The target is a plasmid stabilization protein from Comamonadaceae.

Target sequence (residues cited without a prefix): MRKIRLTEAAQKDLERVVEFLATRSPQAAARAQLALADQLEKIKENPTIYRPVPSMPRQREAVLAFGSYGYVIRYLFDSDSDMVYVLRVWHQLEDRE

Starting antibody Fv (heavy chain H: and light chain L:, each numbered sequentially): VH: QVQLQESGPGLVKPSETLSLTCTVSGFSHDDEQVHWVRQAPGKGLEWLGVIDDDGRYKYNTPFTSRLTISVDTSKNQFSLKLSSVTAADTAVYYCARGKRLAFDHWGQGTLVTVSS VL: EIVLTQSPDFQSVTPKEKVTITCRASQSVQNGVHWYQQKPDQSPKLLIKHGSTLESGIPSRFSGSGSGTDFTLTINSLEAEDAATYYCQQSHSFPWTFGQGTKLEIK

The two are predicted to dock like this:
Amino acid sequence: MRKIRLTEAAQKDLERVVEFLATRSPQAAARAQLALADQLEKIKENPTIYRPVPSMPRQREAVLAFGSYGYVIRYLFDSDSDMVYVLRVWHQLEDRE
Amino acid sequence: QVQLQESGPGLVKPSETLSLTCTVSGFSHDDEQVHWVRQAPGKGLEWLGVIDDDGRYKYNTPFTSRLTISVDTSKNQFSLKLSSVTAADTAVYYCARGKRLAFDHWGQGTLVTVSS
Amino acid sequence: EIVLTQSPDFQSVTPKEKVTITCRASQSVQNGVHWYQQKPDQSPKLLIKHGSTLESGIPSRFSGSGSGTDFTLTINSLEAEDAATYYCQQSHSFPWTFGQGTKLEIK
Repeated sequence: MRKIRLTEAAQKDLERVVEFLATRSPQAAARAQLALADQLEKIKENPTIYRPVPSMPRQREAVLAFGSYGYVIRYLFDSDSDMVYVLRVWHQLEDRE
Repeated sequence: QVQLQESGPGLVKPSETLSLTCTVSGFSHDDEQVHWVRQAPGKGLEWLGVIDDDGRYKYNTPFTSRLTISVDTSKNQFSLKLSSVTAADTAVYYCARGKRLAFDHWGQGTLVTVSS
Repeated sequence: EIVLTQSPDFQSVTPKEKVTITCRASQSVQNGVHWYQQKPDQSPKLLIKHGSTLESGIPSRFSGSGSGTDFTLTINSLEAEDAATYYCQQSHSFPWTFGQGTKLEIK
């Protein structure tokens, strides 16, 4: 049975991107939180269909379209343990360092 | 209703700076992003970059040293500057709204010609 | 950079025929492909978003399909007004890119 886990960094990222929306619209923030959770389930169900990160092919990125922008979810799928590790969550326009 | 309109000089001399303004109206407060896209005469569409109302931006790789996109939210205006222009920068310049990552509204475009 | 390759570059077609245009991405873009129509001297017009979702106000003879790397725009019964250039665009990874375009002309 495949499991999905968020790193501490990914949990903080998720809080940051949702809180940004909450300052503009609490309703949009609530919808975004649900959309992000749904995207995580989609990754858990089919972790190999998303684009590999260049130079790090065991890491992949999924994009969620929401509002006028997207969120990028970077994760690692460990096929040996059948585990998905969510590493980072960004708004598409954030610097990724 | 959403509207975008480009404005600026139609003729720019080589080596000078191309400067355009996109005036917008009817945007919702969920997110306000404007993309710039250009099209050389007889050629395809080329994405230049994007900026949101917080000033976060991304530029297409060939333009990172010459392109500046900015926003003045008090005036509902987005601006594009492209420095050191050559004849290769002659194109119709569009601004467009991104919604759910697609361009659902476009300005009418403005032709900029780079010529001596 | 993700390259989008359209096929064909050009097609001369008869009214009422079914037309298929393809867009292939150099890497997976999920469903992040959108299709635009551009008539001469006009701005591009959004037809299909997210691979298969028809934009409001677009005639139902237009449809889209595909995900991952292979996408298709279909015009099920071509009308004279559909003569235009068609572009695919991906929004999965920056820089966002367009396909090179497919020009449709009426025979």

All structures and binding changes described here are computed predictions, not experimental observations.

## Mutant 1: L:W96

The binder is altered by replacing W with A at position L:96, where the tryptophan only grazes Q92. Its predicted grip on the target is thereby loosened. No reliable pose emerges, but so marginal a contact suggests that the ring serves mainly to support the antibody's own loops.

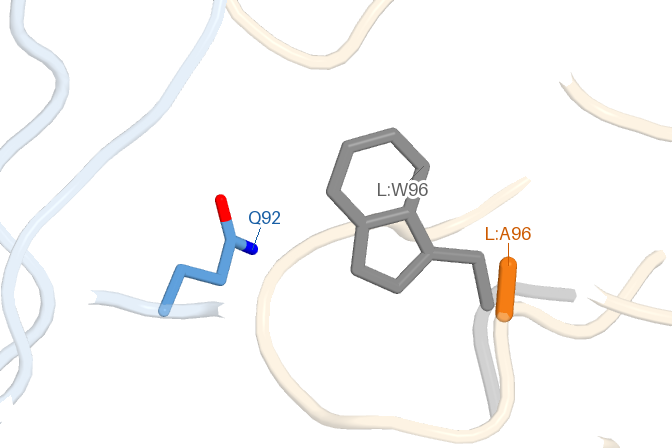
W to A at position L:96 beside Q92, with the old side chain gray, the new one orange and target residues blue. Only one of the repeated predictions is pictured each time, with dashes for its possible hydrogen bonds; the text counts only contacts that most of the models share.

## Mutant 2: H:R56

The replacement is R to L at position H:56, where arginine lies against F20, H91 and L93. Swapping in leucine is expected to leave a weaker binder. The mutant cannot be placed with confidence; leucine may lack the reach and polar tip this patch prefers.

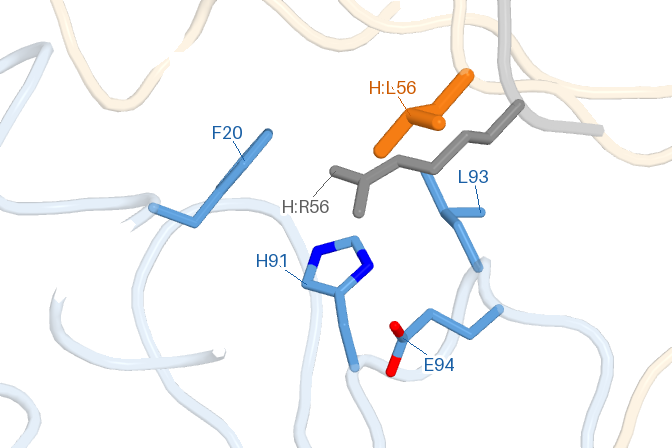
R to L at position H:56, with F20, H91 and L93.

## Mutant 3: H:D54 and H:K99

D to E at position H:54 accompanies K to E at position H:99. The aspartate contacts F20 and forms a salt bridge with R24, while the lysine skims G67 and S68. The predicted outcome, compared with the starting design, is a gain, and this mutant becomes the current lead.

H:E54 keeps both interactions and also rests against R24, plausibly through its extra methylene. H:E99 remains peripheral, and hydrogen bonds from H:Q33 to S68 and L:S91 to Q92 disappear. Neither replacement can be credited alone.

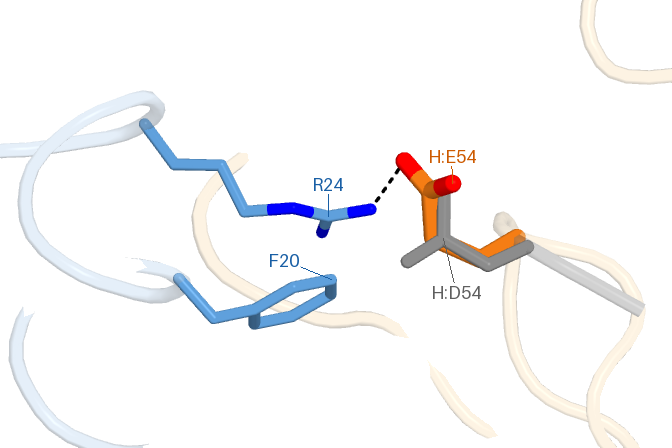
D to E at position H:54, with F20 and R24.

## Mutant 4: H:E32

E to D at position H:32 shortens a side chain that brushes S68. This appears to have no effect on predicted binding, so the lead stands. Aspartate brushes S68 too. H:D30 gains contact with A28 and a salt bridge to R31, perhaps offset by H:E54 losing its packing against R24.

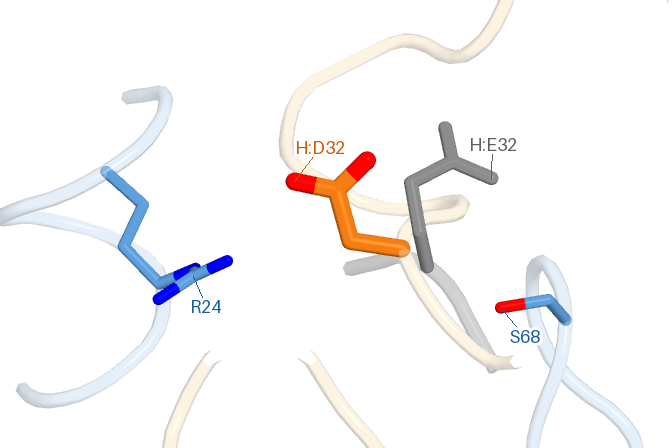
E to D at position H:32, with R24 and S68.

## Mutant 5: H:V50 and H:R56

The binder is altered by V to F at position H:50 and R to S at position H:56. The valine just reaches L93; the arginine covers F20, H91 and L93. The modelled grip is greatly loosened. No dependable pose results, though serine probably leaves the patch uncovered and phenylalanine may crowd its neighbours.

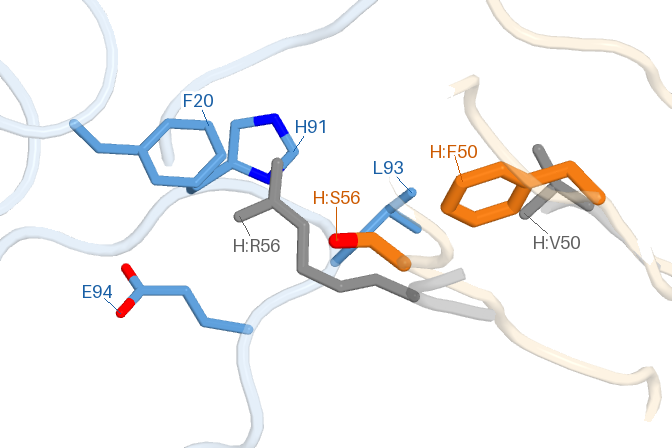
V to F at position H:50 and R to S at position H:56, overlaid on the lead's pose near F20, H91 and L93.

## Mutant 6: H:Q33

Q to E at position H:33 puts a charge on a residue lying against Y69 and L93. The swap is predicted to leave a far weaker binder. Its pose is uncertain, but since the two side chains are similar in shape, the likely cost is burying a carboxylate.

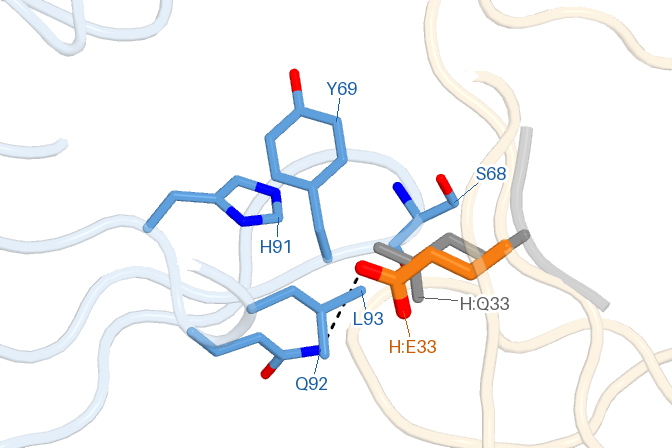
Q to E at position H:33, with Y69, Q92 and L93.

## Mutant 7: Three light-chain serines

This mutant combines S to T at position L:28, S to L at position L:91 and S to R at position L:93. L:S28 contacts R51, L:S91 grazes Q92, and L:S93 hydrogen-bonds to R51. Against the current lead, the computed outcome is a loss. Without a trustworthy pose, repulsion between L:R93 and R51 is only one possible cause.

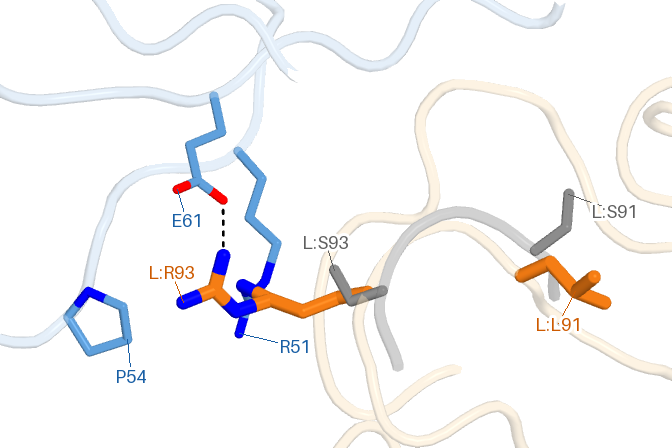
S to L at position L:91 and S to R at position L:93, with R51, P54 and E61.

## Mutant 8: H:E54, H:R56 and H:R100

The replacements are E to M at position H:54, R to Y at position H:56 and R to Q at position H:100. H:E54 engages F20 and R24, H:R56 covers F20, H91 and L93, and H:R100 bonds to G67, backbone to backbone. Together they appear to impair predicted binding severely. The new contacts are unresolved, but methionine cannot form the R24 salt bridge, which may compound the loss of both arginines.

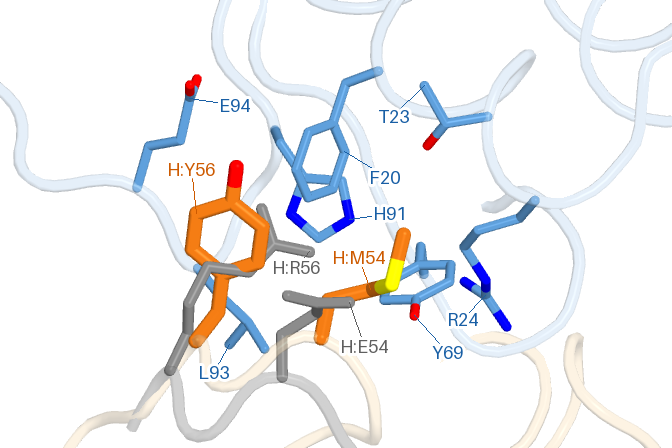
E to M at position H:54 and R to Y at position H:56, with F20, R24, H91 and L93.

## Mutant 9: H:D53, H:R100 and H:L101

The binder is altered by D to T at position H:53, R to Y at position H:100 and L to F at position H:101. The old residues supply, respectively, a salt bridge to R24, the G67 backbone bond, and packing against A65 and Y69. The predicted grip is loosened. No clear pose is available; two aromatic rings may fit poorly in CDR-H3.

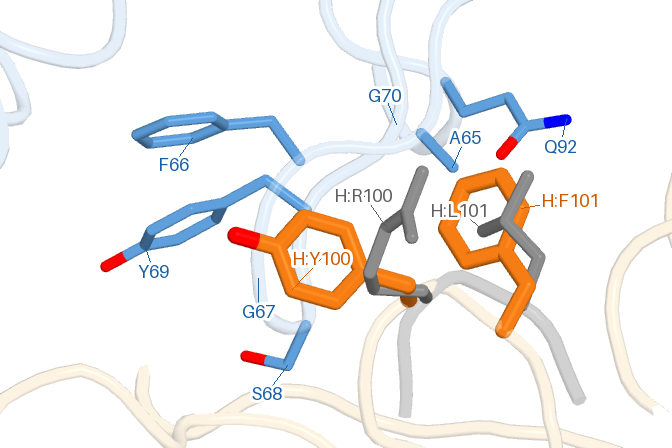
R to Y at position H:100 and L to F at position H:101, with A65, G67 and Y69.

## Mutant 10: L:G32

G to L at position L:32 adds a side chain where glycine makes no lasting target contact. Swapping in leucine is expected to give a much stronger binder, which becomes the current lead. L:L32 settles against V63, probably filling a gap and shielding this nonpolar strand residue from water.

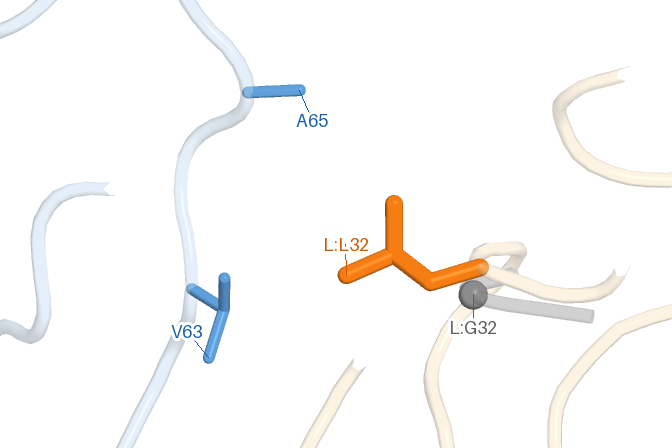
G to L at position L:32, with V63 and A65.

## Mutant 11: H:R56 and H:E99

R to Q at position H:56 joins E to D at position H:99. The arginine covers F20, H91 and L93 and now hydrogen-bonds to H91; the glutamate skims G67 and S68. Relative to the current lead, the predicted outcome is a large loss.

H:Q56 retains only L93, and H:D99 skims only G67. Elsewhere, H:K58 pairs with D95 and L:S91 bonds to Q92, while L:S28 releases I49. Uncovering F20 and H91 probably contributes, consistent with mutant 2.

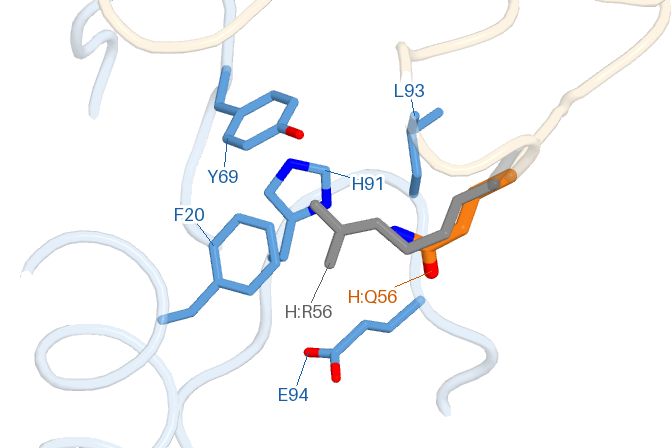
R to Q at position H:56, with F20, H91 and L93.

## Mutant 12: H:Q33 and H:L101

Q to H at position H:33 comes with L to T at position H:101. The glutamine bonds to the S68 backbone and contacts Y69; the leucine touches A65, Y69 and G70. The pair appears to impair modelled binding.

H:H33 bonds to S68 and lies against S68 and Y69, while H:T101 loses G70. Reduced nonpolar packing may outweigh new backbone bonds from L:S91 and L:H92 to Q92, although either replacement could be responsible.

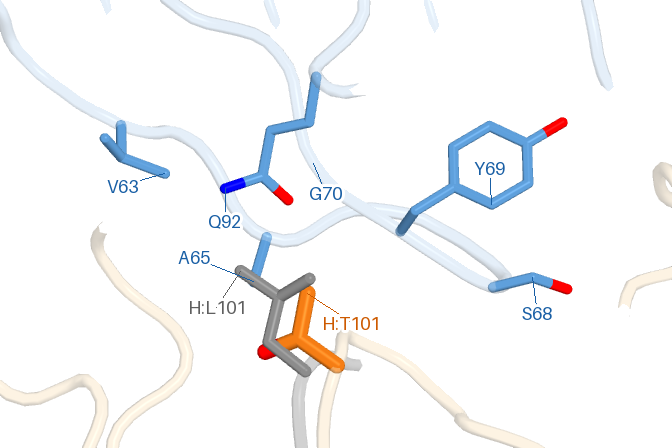
L to T at position H:101, with A65, Y69 and G70.

## Mutant 13: H:R100

The binder is altered by R to D at position H:100, whose backbone bonds to G67. Its computed grip is thereby loosened. That bond survives, so the contacts do not explain the result; charge reversal or lost reach may matter.

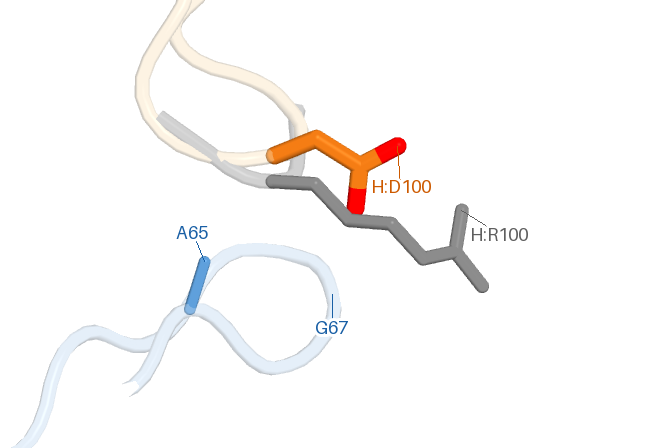
R to D at position H:100, with A65 and G67.

## Mutant 14: H:D53

D to S at position H:53 removes a carboxylate paired with R24. The swap is predicted to leave an about equally good binder, and the lead is unchanged. Serine makes no persistent contact, suggesting that this salt bridge is dispensable while H:E54 engages R24.

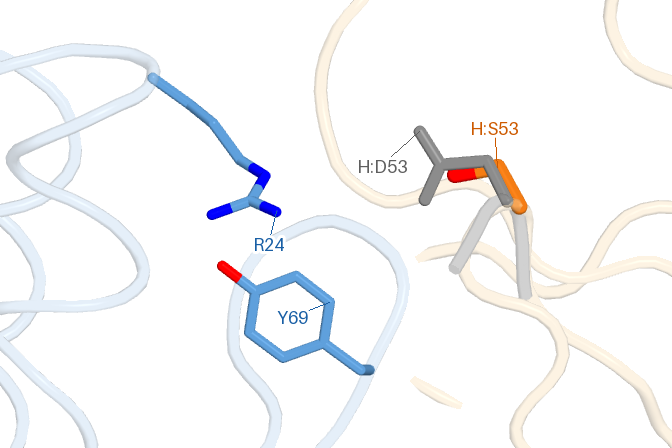
D to S at position H:53, with R24 and Y69.

## Mutant 15: H:D30 and L:F94

D to T at position H:30 accompanies F to I at position L:94. The aspartate grazes R24, S25 and Y69; the phenylalanine rests on Q92 and L93. The predicted outcome against the current lead is a wash, and neither is kept. H:T30 grazes only R24, and L:I94 just reaches Q92 and L93. New packing of H:V50 against L93 and a salt bridge from H:K58 to D95 may compensate.

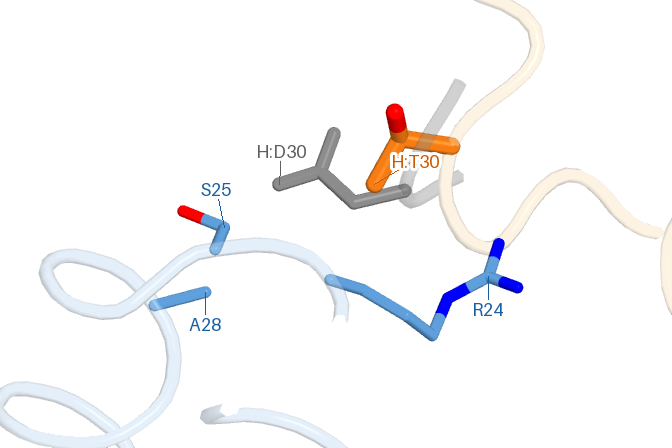
D to T at position H:30, with R24, S25 and A28.

## Mutant 16: H:D53, L:H92 and L:S93

Here D to T at position H:53 joins H to N at position L:92 and S to T at position L:93. The aspartate pairs with R24, the histidine contacts R51 and V63, and the serine hydrogen-bonds to R51. The combination appears to improve predicted binding and becomes the current lead.

L:T93 keeps the R51 bond, but H:T53 releases R24, L:N92 only brushes R51 and V63, and H:L101 loses G70. These contacts do not account for the gain.

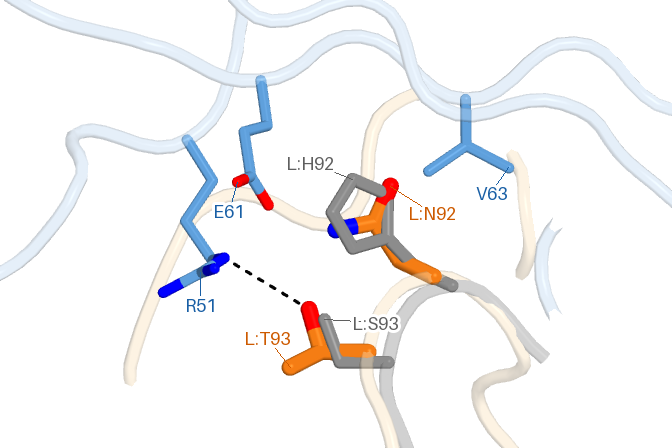
H to N at position L:92 and S to T at position L:93, with R51, E61 and V63.

## Mutant 17: H:Q33, H:G55 and H:E99

The binder is altered by Q to E at position H:33, G to E at position H:55 and E to D at position H:99. The glutamine contacts S68 and Y69 and bonds to Q92, the glycine has no stable contact, and the glutamate skims G67 and S68. The predicted grip is greatly loosened.

H:E33 lies against Y69 and L93 without the Q92 bond, while contacts at the other two positions are unchanged. H:D30 gains a salt bridge to R31, and H:L101 regains G70. As in mutant 6, a buried charge is the likeliest cause.

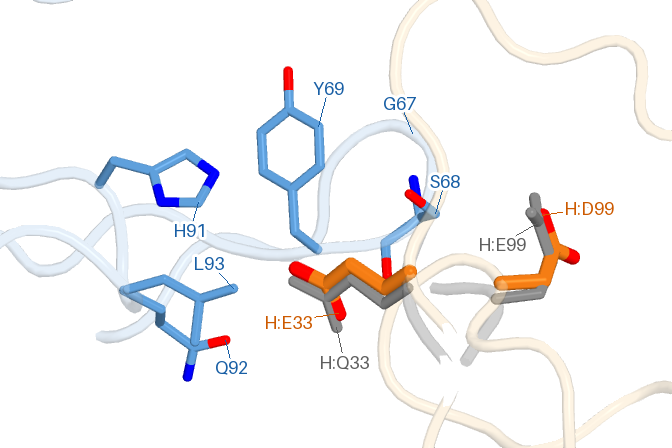
Q to E at position H:33 and E to D at position H:99, with G67, S68, Y69 and Q92.

## What the target wants

The best design is mutant 16, predicted to bind far better than the start, with a confidently modelled interface. It carries H:T53, H:E54, H:E99, L:L32, L:N92 and L:T93.

Final sequence: VH: QVQLQESGPGLVKPSETLSLTCTVSGFSHDDEQVHWVRQAPGKGLEWLGVIDTEGRYKYNTPFTSRLTISVDTSKNQFSLKLSSVTAADTAVYYCARGERLAFDHWGQGTLVTVSS VL: EIVLTQSPDFQSVTPKEKVTITCRASQSVQNLVHWYQQKPDQSPKLLIKHGSTLESGIPSRFSGSGSGTDFTLTINSLEAEDAATYYCQQSNTFPWTFGQGTKLEIK

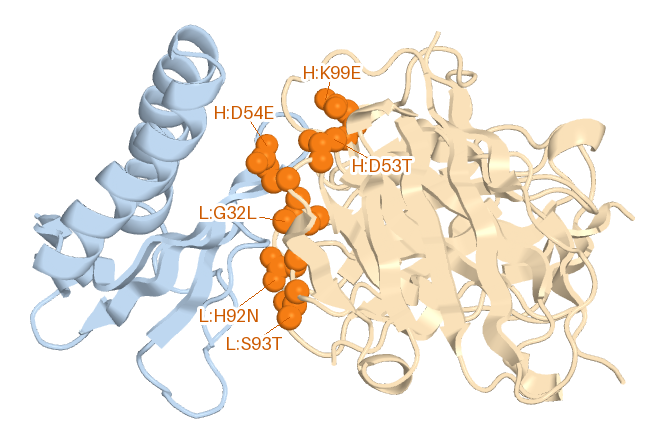
The final complex, with the target pale blue, the binder pale orange and side chains that differ from the start as orange spheres.

The predictions favor a nonpolar side chain at L:32 against V63, arginine at H:56 across F20, H91 and L93, and neutral glutamine at H:33 beside Y69. They also favor arginine at H:100, which in the final model lies along A65 and F66 and bonds to the A65 and G67 backbones. Combined replacements give more tentative support to glutamate at H:54 facing R24, leucine at H:101 against A65 and Y69, and a small hydroxyl side chain at L:93 for R51.

The salt bridge from H:53 appears optional, and H:30, H:32 and L:94 tolerate the replacements tried. The predictions argue against a negative charge at H:33 or H:100, giving up H:R56, or trimming L:W96 to alanine, however slight its contact with the target.